# A nanobody against a mycobacterial class-III aminotransferase

## The starting interface

The starting design was a 118-residue nanobody modelled against a Mycobacterium aminotransferase class-III family protein, possibly a single domain of it. All structures were predicted, and every outcome was computed from them rather than measured.

Target sequence: MIEADGLIARAAEYGRYLRARLDELAAEFPGLVLDVRGRGLMCAFSLPTTTDRDELIRRLWQRRVIVLPSGSDSVRFRPALTVSRAEIDEAAEAVRHAVEDLA

Starting nanobody: QVQLVESGGGLVQAGGSLRLSCAASGSVSSIDAVGWYRQAPGKERELVAAILIRSGVTYYADSVKGRFTISRDNAKNTVYLQMNSLKPEDTAVYYCAAILSDDDAEYWGQGTQVTVSS

Numbering is sequential along each chain, not an antibody scheme. The binder's CDR2 lay against a target helix, with A50, L52, V57 and Y59 around the target's W61. In CDR1, D32 and A33 rested on the target's P69. From CDR3, D104 and E106 formed salt bridges to target R76 and R78, respectively, while framework D62 paired with target R64. Each candidate was built on and compared with the parent, the best design so far.

## CDR2 and CDR3 contacts

The first change was V57Q, at a binder valine that packed against target R58 and W61. The candidate ranked far lower than the parent. Glutamine kept both contacts and added a hydrogen bond to the R58 backbone, so the contacts alone did not explain the drop. A long, polar side chain may suit this spot less than a compact, nonpolar one.

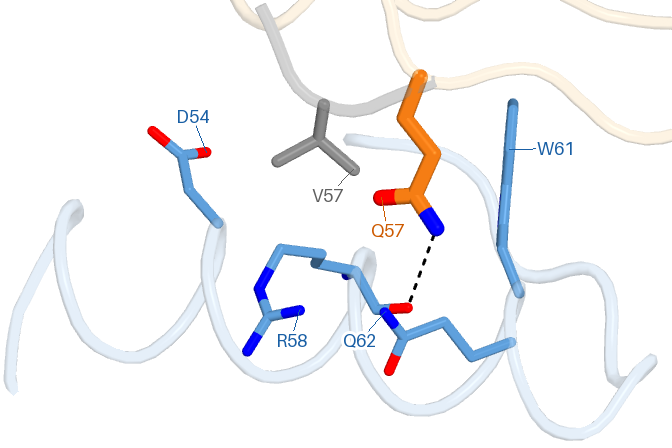
V57Q beside target D54, R58, W61 and Q62, with the old side chain gray, the new one orange and target residues blue. Only one of the repeated predictions is pictured each time, with dashes for its possible hydrogen bonds; the discussion ignores those that don't recur across predictions.

V57D/D104Y altered that valine along with the binder aspartate that hydrogen-bonded to target S70 and paired with R76. The pair was predicted to destabilize the complex greatly. No reliable pose emerged. Putting a charge beside W61 and removing one beside R76 could each have contributed.

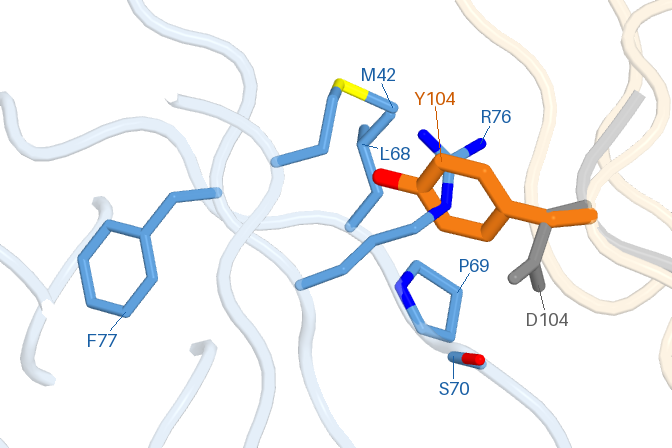
D104Y laid onto the parent's pose, with target M42, L68, P69, S70, R76 and F77.

A50K replaced a small binder residue resting against target W61. This candidate scored far below the parent. It could not be placed with confidence, plausibly because a long, charged lysine had no room against the tryptophan ring.

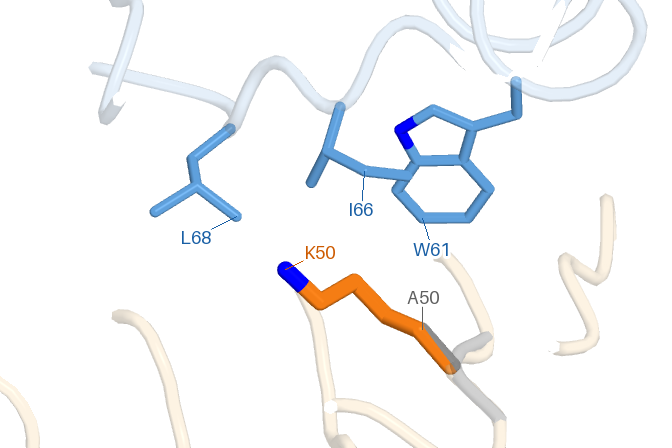
A50K overlaid on the parent's pose, near target W61, I66 and L68.

The binder's T58 only grazed target W61, and the next candidate carried T58R. Its rank was essentially unchanged, and the parent stayed. Arginine was just as marginal a contact, suggesting that this side chain lay mostly outside the interface.

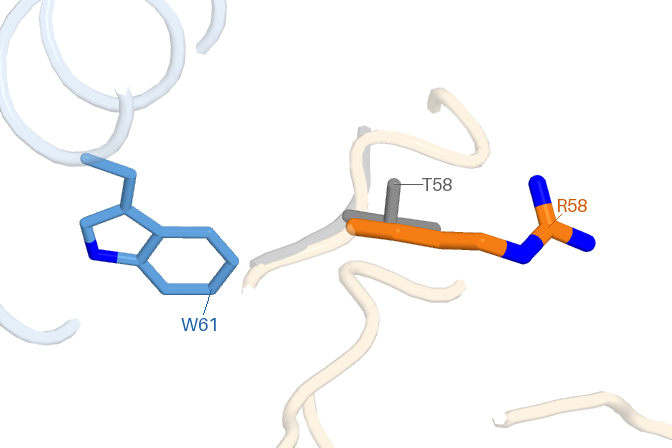
T58R and target W61.

D104N changed only the binder aspartate that engaged target S70 and R76. It was expected to hurt badly. The model gave no dependable pose. Asparagine is nearly the same size but neutral, which suggested that the negative charge mattered here.

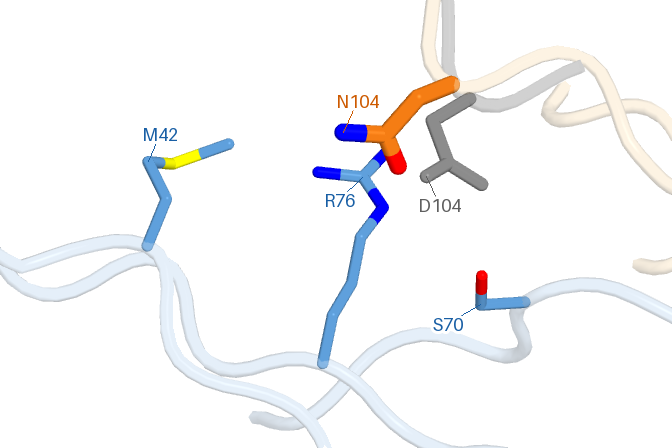
D104N placed on the parent's pose, with target M42, S70 and R76.

## Position 59 and its surroundings

Y59M exchanged a binder ring that lay against target W61 and I66. The candidate ranked lower. Methionine still met W61 but lost I66, so the broad tyrosine probably covered this nonpolar patch better.

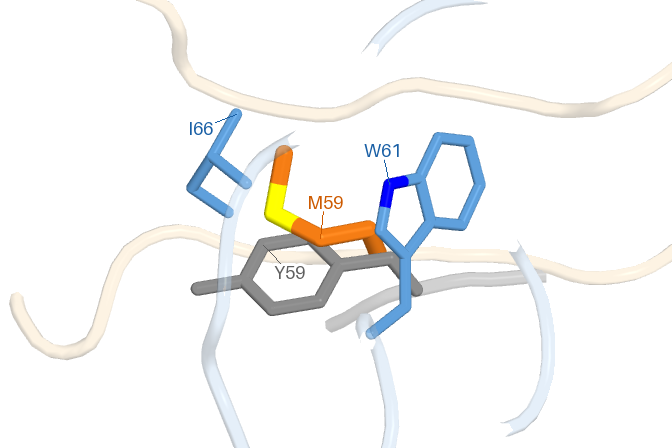
Y59M with target W61 and I66.

Y59F/D104S removed that tyrosine's hydroxyl and the binder carboxylate facing target S70 and R76. Together they scored far below the parent. With no trustworthy pose, the contacts could not be read. Losing the charge at 104 may have been enough, as in D104N, so phenylalanine could not be judged separately.

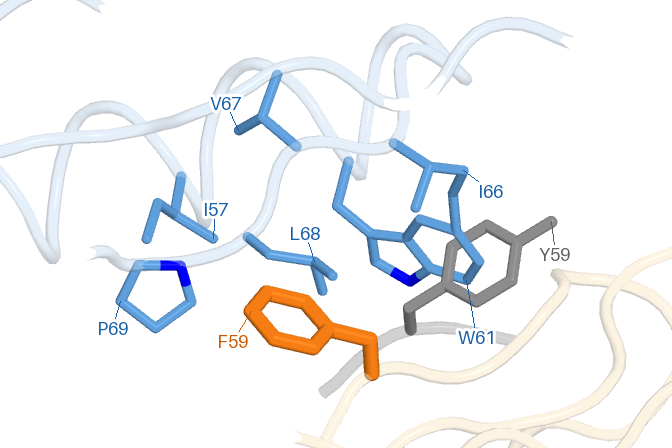
Y59F among target I57, W61, I66, V67, L68 and P69.

S55G/Y59M combined a change at a binder serine lacking any steady target contact with another at the tyrosine on W61 and I66. The candidate came out about level and was not carried forward. The nanobody shifted, letting M59 reach target W61, R64 and I66. Binder D32 gained a salt bridge to target R76, but D32 and A33 both left P69. Since Y59M alone had ranked lower, a flexible glycine may have compensated by allowing this different seating.

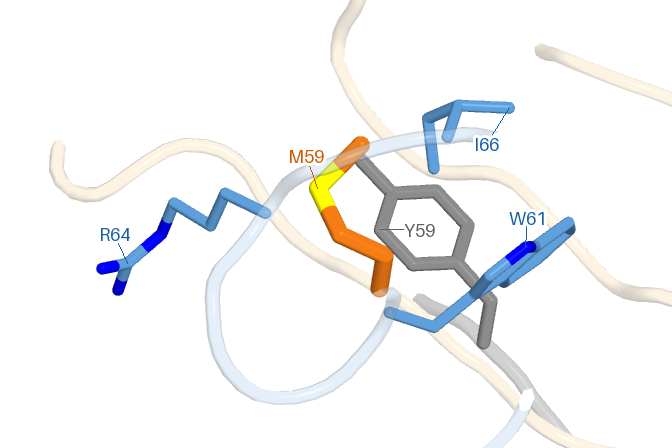
Y59M from the S55G/Y59M candidate, beside target W61, R64 and I66.

## CDR1 and the target's strands

D32G removed a binder side chain that packed on target P69. It was predicted to stabilize the complex and became the parent. Glycine hardly touched P69, while binder R54 gained contact with target T50. The aspartate may have been paying to hold its charge against a nonpolar ring, or glycine may have let the loop relax.

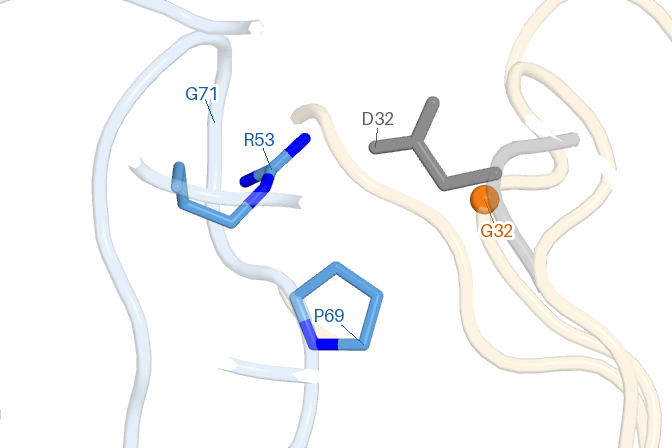
D32G near target R53, P69 and G71.

E106D shortened the binder acid that paired with target R78. The change was expected to hurt. The salt bridge survived, and binder D104 added a backbone hydrogen bond to R78, leaving no obvious explanation in the contacts. Glutamate's extra reach may have allowed a less strained pairing.

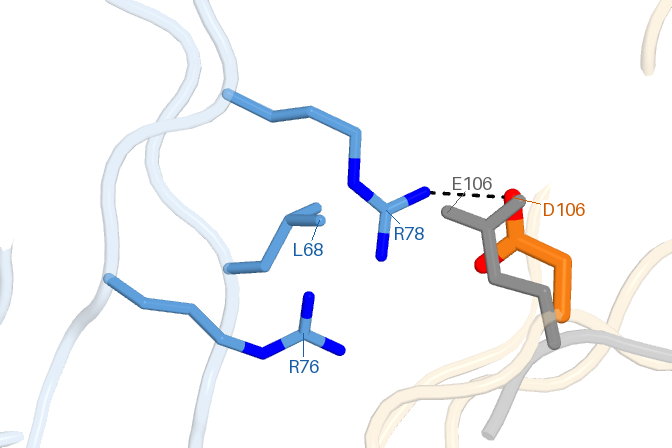
E106D with target L68, R76 and R78.

A33F/D102S changed the binder alanine on target P69 and a CDR3 aspartate with no steady contact. This candidate scored above the parent and replaced it, so D32G, A33F and D102S all went forward. F33 spanned target W61, L68 and P69, while S102 made no lasting contact. Binder S55 gained a hydrogen bond to target D54, and D104 one to the G71 backbone, although binder L47 left I66 and some CDR3 backbone bonds were lost. The ring covering a nonpolar patch was a plausible cause, but neither change was tested alone.

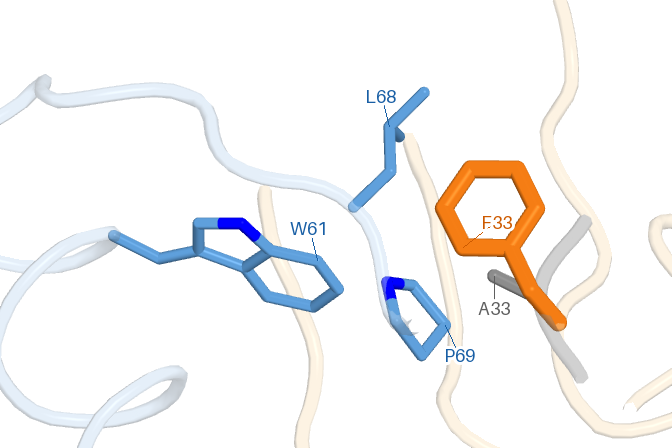
A33F against target W61, L68 and P69.

## CDR2 along the target helix

S55G/Y59S removed the binder serine now bonded to target D54 and the ring on W61 and I66. The candidate ranked far below the new parent. G55 had no steady contact, S59 reached only W61, and binder F33 came off P69. Losing both a hydrogen bond and nonpolar cover probably loosened the interface, though their shares could not be separated.

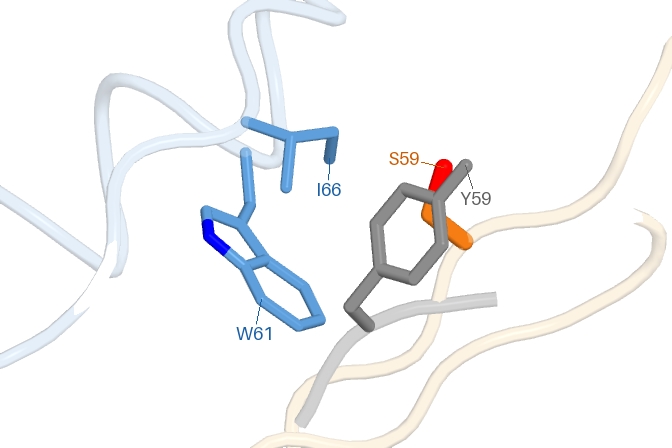
Y59S beside target W61 and I66.

V57G/S101R altered the binder valine on target R58 and W61 and a CDR3 serine that brushed G71. A large destabilization of the complex was predicted. G57 scarcely met its former partners, R101 still only brushed G71, and binder S55 lost hold of target D54. The missing valine packing was a likely cause, but the arginine could not be excluded.

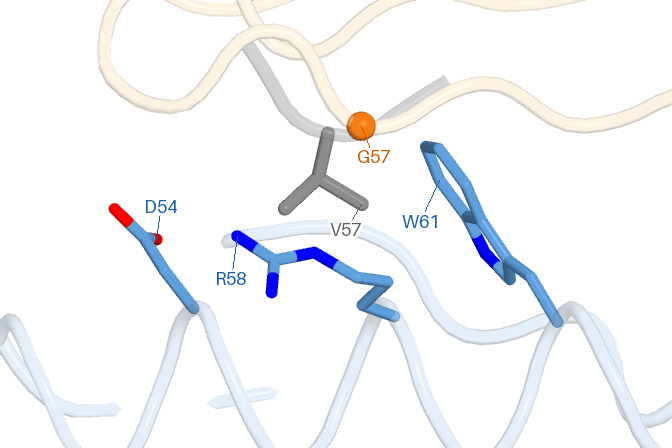
V57G with target D54, R58 and W61.

V57M put a longer nonpolar side chain in place of the valine against target R58 and W61. It scored far below the parent. Methionine kept those partners and added target I57, but the pose moved: binder L52 left D54 and I57, and F33 left P69. The extra length seemed to displace its neighbours, so being nonpolar was apparently not enough.

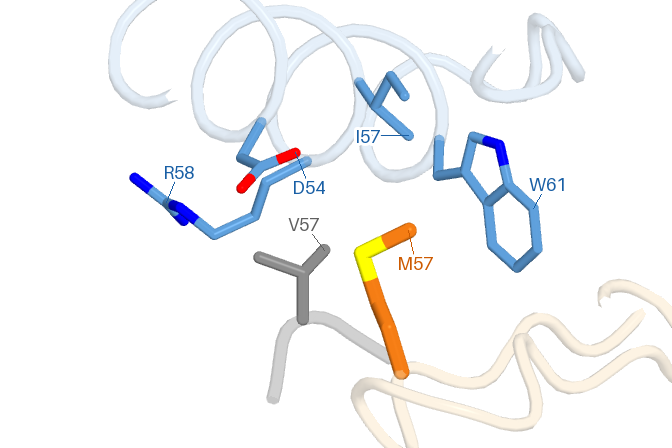
V57M among target D54, I57, R58 and W61.

V57N offered target R58 and W61 a polar side chain closer to valine's size. The change was expected to hurt considerably. Asparagine held R58 but lost W61, and the binder's L52 packing and S55 hydrogen bond at target D54 disappeared. An amide was probably a poor substitute for valine's methyl groups against the ring.

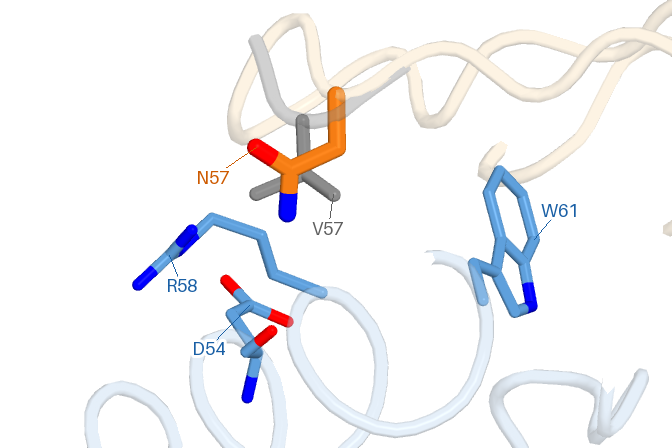
V57N near target D54, R58 and W61.

S55E/V57A made the binder's partner for target D54 acidic and trimmed the valine on R58 and W61. The pair ranked far lower. Binder E55 touched D54 without the hydrogen bond and sat near the like charge of the target's own E55, while A57 no longer reached W61. Repulsion and lost packing could both have played a part.

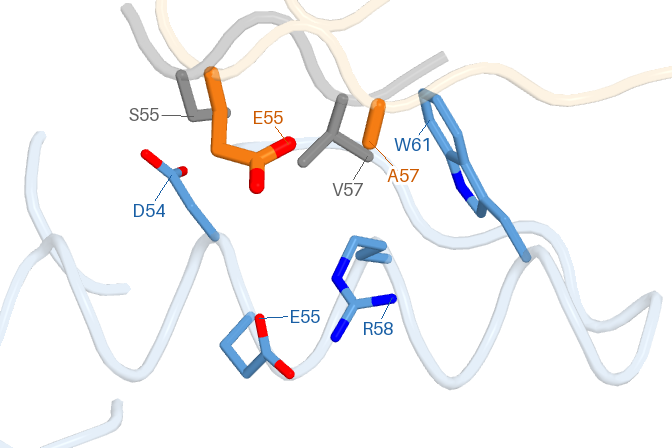
V57A and S55E with target D54, E55, R58 and W61.

## CDR3 beside target L68

I99V shortened a binder isoleucine that packed on target L68. The candidate scored below the parent. Valine only skimmed L68 and R76, and the hydrogen bond from binder S55 to target D54 was lost. Isoleucine's additional carbon probably supplied the reach needed for L68.

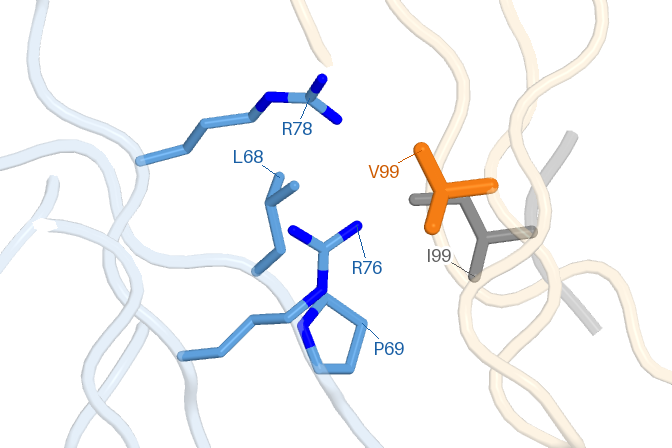
I99V with target L68, P69, R76 and R78.

## The whole interface

The best design carried D32G, A33F and D102S. It ranked far higher than the start, and its interface was predicted with confidence.

Final nanobody: QVQLVESGGGLVQAGGSLRLSCAASGSVSSIGFVGWYRQAPGKERELVAAILIRSGVTYYADSVKGRFTISRDNAKNTVYLQMNSLKPEDTAVYYCAAILSSDDAEYWGQGTQVTVSS

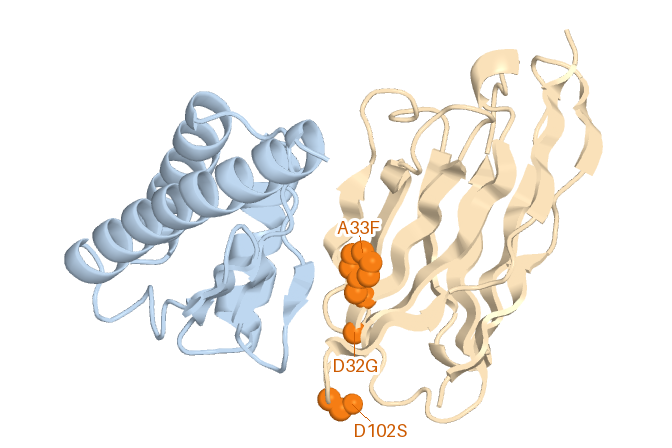
The final complex, with the target pale blue, the binder pale orange and side chains that differ from the start as orange spheres.

The predictions favored a close nonpolar fit around target W61 and the neighbouring I66, L68 and P69. On the binder, that meant a small A50, a broad Y59, an isoleucine at 99 and a compact, branched V57, whose longer, smaller and polar replacements all appeared in much lower-ranked candidates. L52 also carried this surface but was never varied. In CDR1, glycine was preferred to aspartate at 32, and a ring at 33 was favored in combination with D102S.

Around that core, the predictions favored acids facing the target's arginines. In the final model, binder E106 paired with target R76 and R78, D104 hydrogen-bonded to S70 and the G71 backbone, and the untested D62 paired with R64. A small, neutral S55 suited target D54. The changes to avoid, by these predictions, were neutralizing D104, shortening E106 or I99, crowding position 50 with a long charged side chain, and giving up V57, even for a residue that made additional contacts.